Improving a minibinder against Mycoplasma ribosomal protein uS10

The surface that this binder covers on uS10, a protein of the Mycoplasma small ribosomal subunit, consists of lysine-rich beta strands, an exposed strand edge and a nonpolar loop of valine, leucine and proline. The binder, 81 residues long, meets it with a short strand and two helices. All structures and binding effects described here are computed, and it would take experiments to confirm them.

Target sequence: MAKVTIKVKAFEASLVDAAALKIVETAKAAGAKVSGPVPLPTKREVFTVLKSVHVNKKSREQFEIRTNKRLIKLAEVSAELMDKLQRLNLPSGVKVEVINK

Starting binder sequence: GPEIIYDDEEFYRILRAAMRKEERDARAELARARSREDRREIYEEYLEDARELFELFMEDYREAMEEIEELRRENRRRRRR

A model of the two together, with the target as the first chain:
Amino acid sequence: MAKVTIKVKAFEASLVDAAALKIVETAKAAGAKVSGPVPLPTKREVFTVLKSVHVNKKSREQFEIRTNKRLIKLAEVSAELMDKLQRLNLPSGVKVEVINK
Amino acid sequence: GPEIIYDDEEFYRILRAAMRKEERDARAELARARSREDRREIYEEYLEDARELFELFMEDYREAMEEIEELRRENRRRRRR
């Protein structure tokens, strides 16, 4: 039986929460001990663009991409559950990282 | 060029909330403990869980700082083209 930490990332909060829920439900059904999901800070990547078409040198717009993150800790993880998690069907746009600790 | 924002205040707020939850969960288990040995095991598990959670948060923080520094280096290079 092993301990596994999973970090889930997505560009939309609803997507990351749905993926986290699916992982939690799958792990609980397999009998693992589950802690989480725990939110991590949202990373924001901000782009500043000058609007030159209006000859106004102070005209600016900002666009951002947000990366939402959740942590899930699993204990008592069987080999069967580990295989199932690696094969889990998650929507595109969700990144899952397994942390060996 | 682009800029990454990783809010220190949000980081510490979320970390504190997570640590408080670990403490609350441990206290609930201690209230139900039936022996001195059970209490010792619960307390030691709590310490390990809290340390692991703190380390995971610090790893996320370090990762964000590395990304920010790399982006700053890229932006300096682009200003020279």

In the starting model, binder Glu3 and Ile5 form backbone hydrogen bonds with target Val46 and Arg44. The first helix rests on target Pro39 and Pro41, while the second offers nonpolar side chains to target Val38, Leu40 and Leu71 and acidic ones to the nearby lysines. Each variant is made from the best design so far, called the parent, and compared with it.

With Y6F/E59F/E67D, the binder is predicted to bind the target far less avidly. In the parent, Tyr6 lies against target Pro41, Glu67 forms a salt bridge with target Lys43, and Glu59 has no steady partner. The variant cannot be placed reliably on the target, so its contacts are unknown. The lost hydroxyl, the shorter acid or the added aromatic ring could each be responsible.

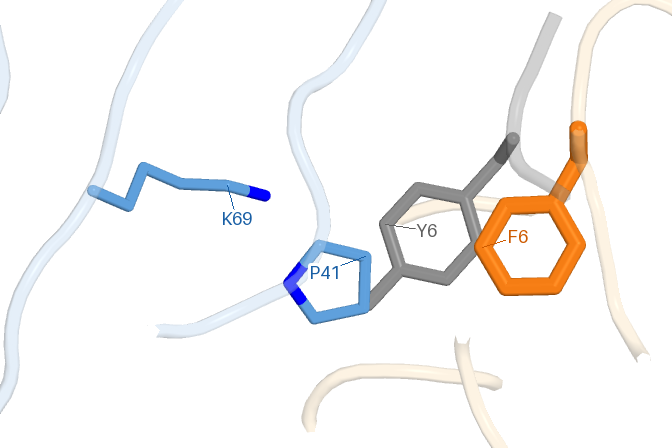
Y6F is overlaid on the parent's pose near target Pro41 and Lys69, with the old side chain gray, the new one orange and target residues blue. Dashes in these pictures mark polar contacts in a single prediction; only those that persist from model to model count as bonds in the text.

Following A18F/D60T, predicted binding is sharply reduced. Binder Ala18 only grazes target Val38, but Asp60, on the second helix, forms salt bridges with target Lys7 and Lys69 and leans on Leu40. No dependable arrangement emerges for the variant. Threonine lacks the charge for those bridges and phenylalanine may crowd the loop, though the two effects cannot be separated.

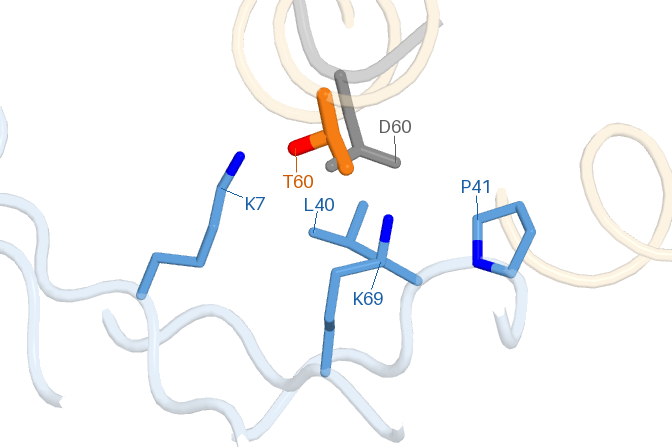
D60T is overlaid on the parent's pose beside target Lys7, Leu40, Pro41 and Lys69.

After E22F/F57A/E67A, the binder is expected to show a large loss in affinity relative to the parent. Binder Phe57 normally covers target Val38 and Leu40, Glu67 pairs with target Lys43, and Glu22 brushes target Ser35. The variant's position is uncertain. The alanines plausibly cost it both nonpolar packing and a charge pair, and the new ring at position 22 may also contribute.

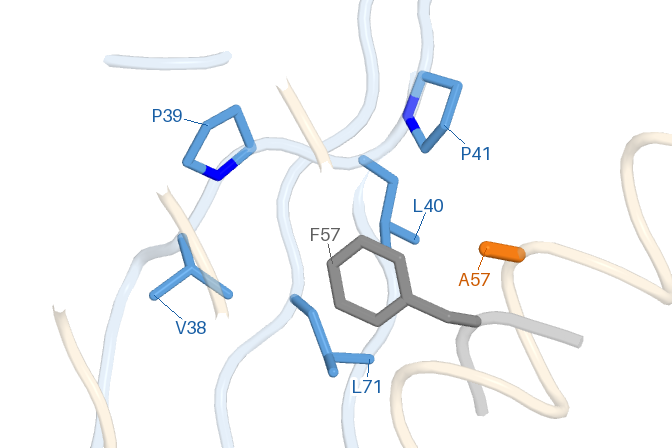
F57A is shown with target Val38, Pro39, Leu40, Pro41 and Leu71.

With E3Y/D60I, the modelled binder holds the target much less tightly, and no trustworthy complex results. Binder Glu3 bonds to target Val46 through its backbone, which tyrosine could in principle still do. Suspicion therefore falls more on isoleucine, which cannot replace the salt bridges of binder Asp60.

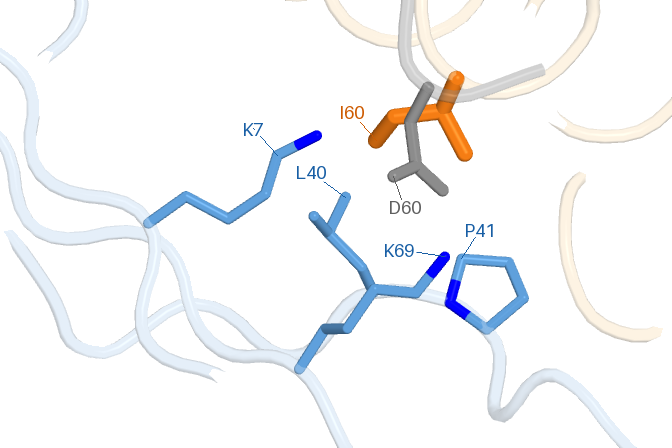
D60I is superimposed on the parent's pose near target Lys7, Leu40 and Lys69.

Following D60P, computed binding is reduced. This change isolates position 60, and again the binder has no clear placement. Proline removes the charge facing target Lys7 and Lys69, but it also tends to disrupt helices, so the loss may reflect shape as well as charge.

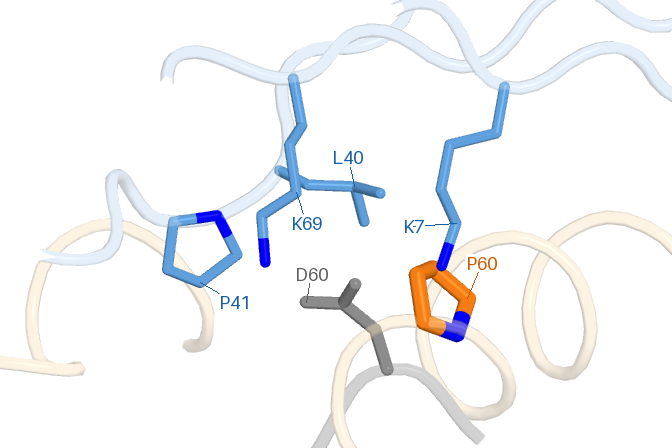
D60P is laid onto the parent's pose beside target Lys7, Leu40 and Lys69.

After L30M/A64V, the binder shows a predicted gain in affinity over the parent. Position 30 makes no steady target contact as either leucine or methionine. Ala64 makes none either, but Val64 reaches target Lys43. Binder Tyr6 also gains contact with that lysine, while Glu10 loses its contact with target Pro41. Valine may help by covering the hydrocarbon stem of the lysine, although it is not tested alone. Both changes are carried forward.

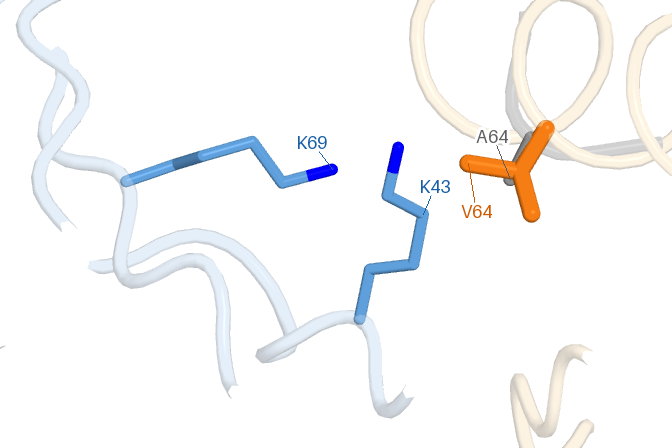
A64V is shown with target Lys43 and Lys69.

With F11N, the binder is expected to bind far less avidly. In the parent, Phe11 on the first helix sits against target Pro41, whereas the variant has no reliable binding geometry. Aromatic rings pack well against proline, and a small, polar asparagine probably cannot supply that surface.

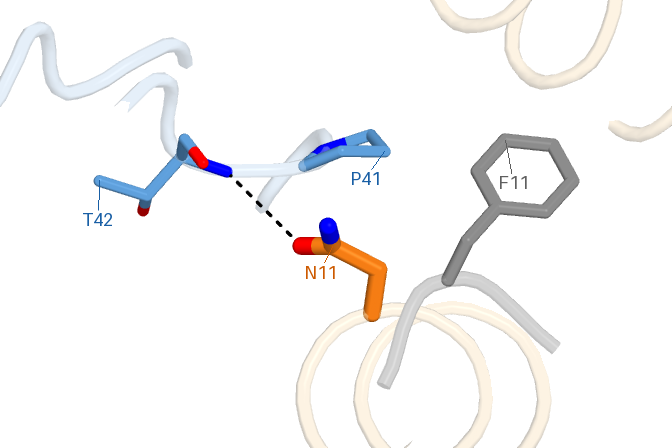
F11N is shown beside target Pro41 and Thr42.

Following E45D, predicted binding is essentially unaltered. Binder Glu45 forms a salt bridge with target Lys33, which the shorter aspartate gives up. Elsewhere, binder Pro2 picks up a contact with the target's own Glu45. The lost bridge seems to be worth little, as is common for charge pairs exposed to water. The parent is kept.

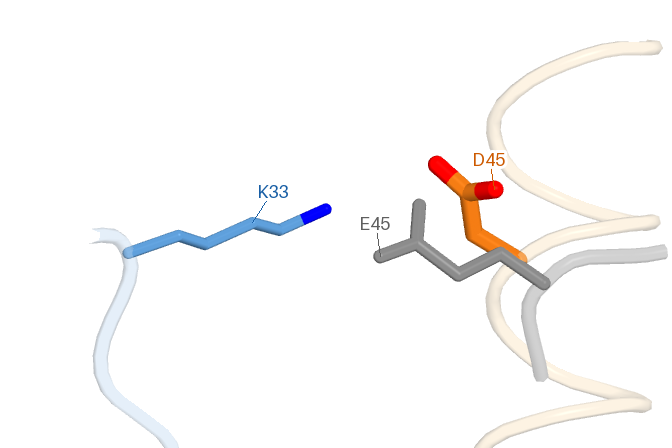
E45D on the binder is shown with target Lys33.

After A18P/E52K/D60W, computed affinity falls far below that of the parent, and the complex is poorly defined. Each change carries a chemical risk. Proline enters the first helix near target Val38, lysine puts a like charge where binder Glu52 paired with target Lys73, and bulky tryptophan replaces the acid that engaged target Lys7 and Lys69.

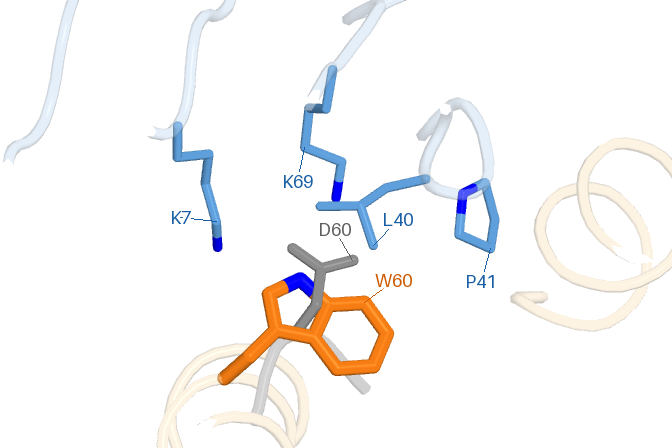
D60W is overlaid on the parent's pose near target Lys7, Leu40, Pro41 and Lys69.

With E45M/E63M, the binder is predicted to bind much more weakly, and its new contacts cannot be established. The parent's Glu45 pairs with target Lys33, and its Glu63 pairs with target Lys7 despite lying close to target Glu97. Since E45D gives up the Lys33 bridge without evident cost, position 63 is the likelier cause, though methionine at 45 could have effects of its own.

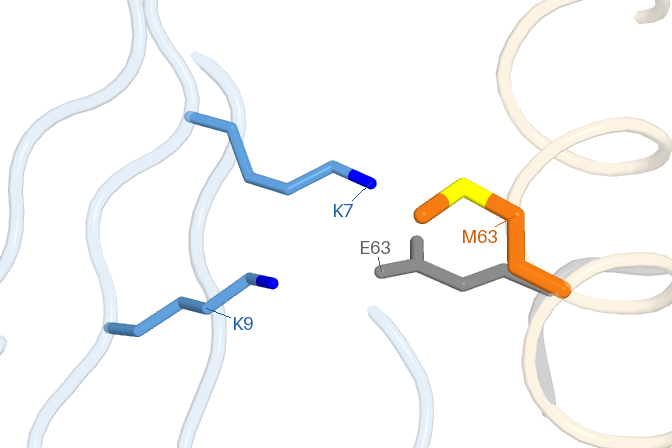
E63M is shown with target Lys7 and Lys9.

Following I14L, modelled binding is greatly enhanced. In the current parent, Ile14 touches only target Pro41, whereas Leu14 spans Pro39, Leu40 and Pro41. Binder Glu10 also regains its contact with that last proline. Leucine is the same size as isoleucine but branches farther from the backbone, which apparently fits this nonpolar loop better. The change is carried forward.

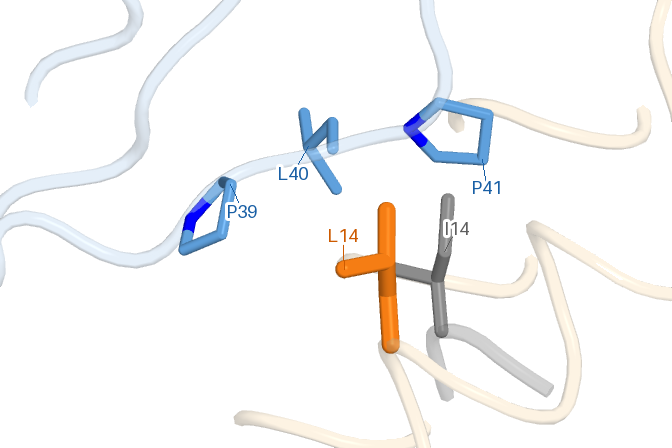
I14L is shown against target Pro39, Leu40 and Pro41.

After I5Y/E44R/M65Q, the binder is expected to gain affinity over the parent. Tyr5 keeps the backbone hydrogen bond to target Arg44, but packs against target Val46 where Ile5 lay against the arginine. Binder positions 44 and 65 have no steady target contact before or after, and the bridge from binder Glu45 to target Lys33 disappears. The ring may cover the strand edge better, but indirect effects of the other changes cannot be excluded. All three join the parent.

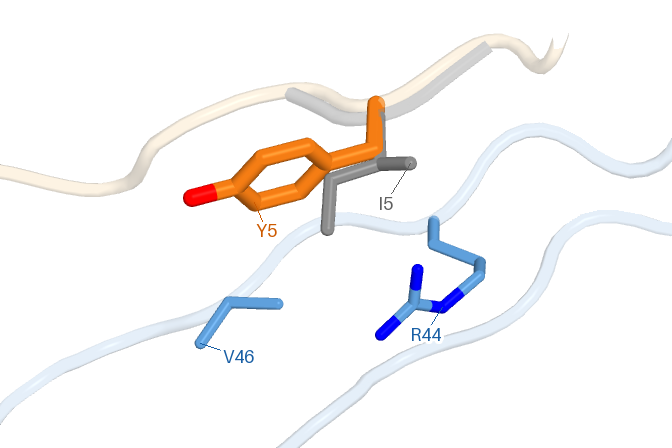
I5Y is shown with target Arg44 and Val46.

With E10K/E22S/D60Y, the binder is predicted to grip the target far less firmly. In the parent, Glu10 touches target Pro41, Glu22 hydrogen-bonds to target Ser35, and Asp60 holds target Lys7 and Lys69. The variant yields no convincing docked structure. This agrees with the other replacements of Asp60, although the accompanying changes may share the blame.

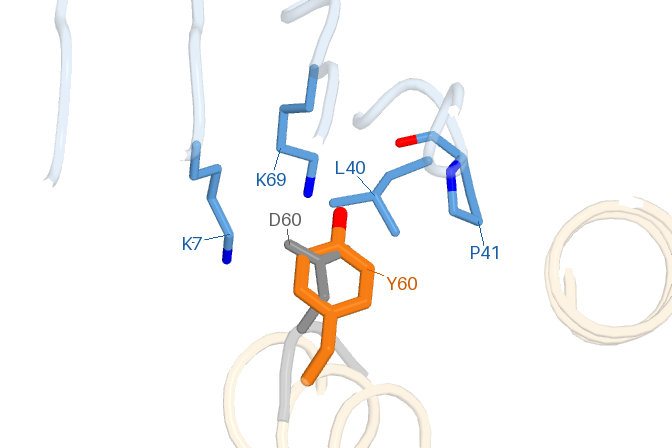
D60Y is superimposed on the parent's pose beside target Lys7, Leu40 and Lys69.

Following P2R/E59D, computed binding stays about the same. Arg2 keeps the contact that proline made with target Phe47 and adds a salt bridge to target Glu45, while position 59 still has no steady partner. Binder Gly1 gains a backbone hydrogen bond to target Thr48, and Tyr5 gains packing against target Arg44. The added contacts bring no evident benefit, perhaps because ordering a flexible chain end has a cost. Neither change is kept.

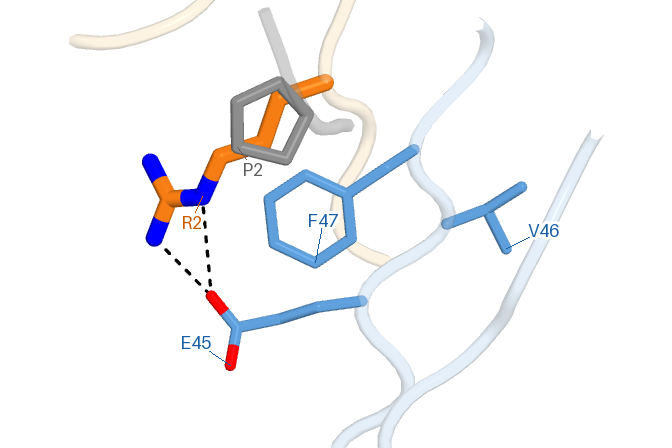
P2R is shown with target Glu45, Val46 and Phe47.

After L53A, the binder shows a large predicted loss in affinity. Leu53 only skims target Leu71 and Lys73, and alanine makes no steady contact. Binder Lys21 replaces Glu22 as the partner of target Ser35, and binder Pro2 and Ile4 gain contact with target Glu45. These shifts do not explain so large an effect. Leu53 may support the binder's own fold or the neighboring Leu56 and Phe57.

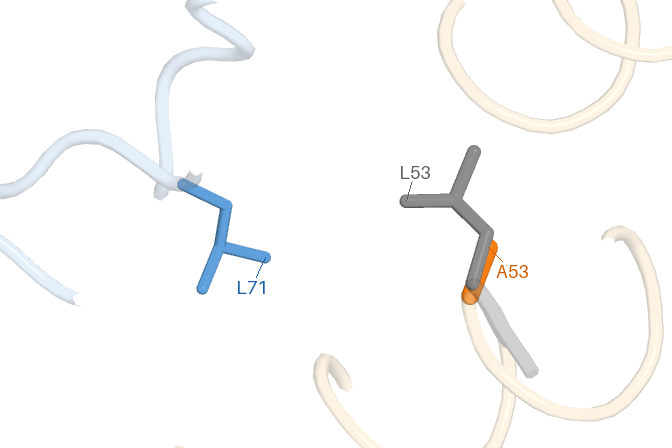
L53A is shown beside target Leu71.

With E3R/L14E/E22L, the binder is expected to bind far less avidly, and its placement is unresolved. Glutamate puts a charge where Leu14 covered target Pro39, Leu40 and Pro41, a likely penalty on such a nonpolar surface. However, leucine at 22 also cannot keep a side-chain hydrogen bond to target Ser35, and arginine reverses a charge on the binder's strand beside target Val46.

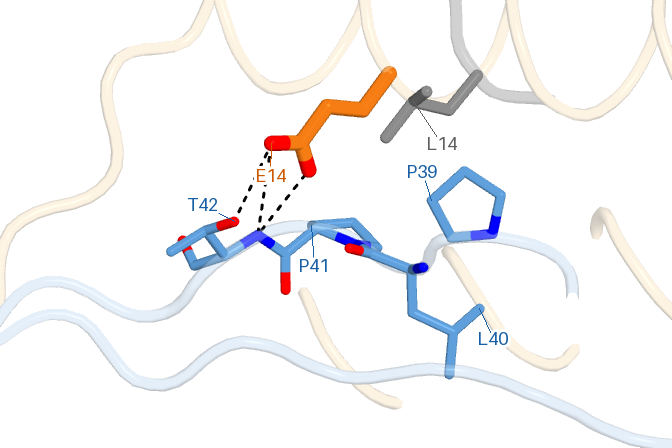
L14E is shown with target Pro39, Leu40, Pro41 and Thr42.

The best design overall carries I5Y/I14L/L30M/E44R/A64V/M65Q. It is predicted to bind far better than the starting design, and its interface is modelled with confidence.

Final binder sequence: GPEIYYDDEEFYRLLRAAMRKEERDARAEMARARSREDRREIYREYLEDARELFELFMEDYREVQEEIEELRRENRRRRRR

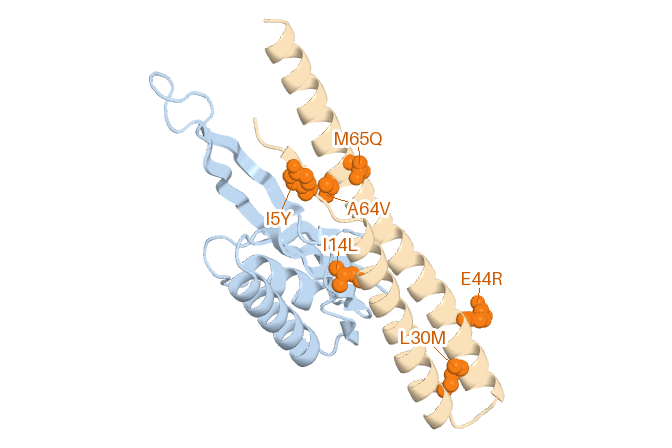
The final complex is shown with the target pale blue, the binder pale orange and the side chains that differ from the start as orange spheres.

The predictions favor a binder that covers the target loop from Val38 to Pro41 with closely fitting nonpolar side chains: aromatic rings at binder positions 11 and 57, and leucine at 14. They also favor keeping Leu53, despite its slight contact. The evidence is most direct for positions 11, 14 and 53, each changed alone. Valine at 64 against target Lys43, and tyrosine at 5 on a strand paired with target Arg44 and Val46, are supported only as parts of combined changes.

Beside this patch, the predictions favor acids facing the target's lysines, above all binder Asp60 at Lys7 and Lys69. With less certainty, they favor binder Glu52 at target Lys73, Glu63 at target Lys7 and Lys9, and Glu67 at target Lys43. Salt bridges to target Lys33 or Glu45 appear to add little. The changes they disfavor are those that put polar or charged residues at positions 11 and 14, trim large nonpolar side chains to alanine, neutralize or reverse the central acids, or place proline within a helix.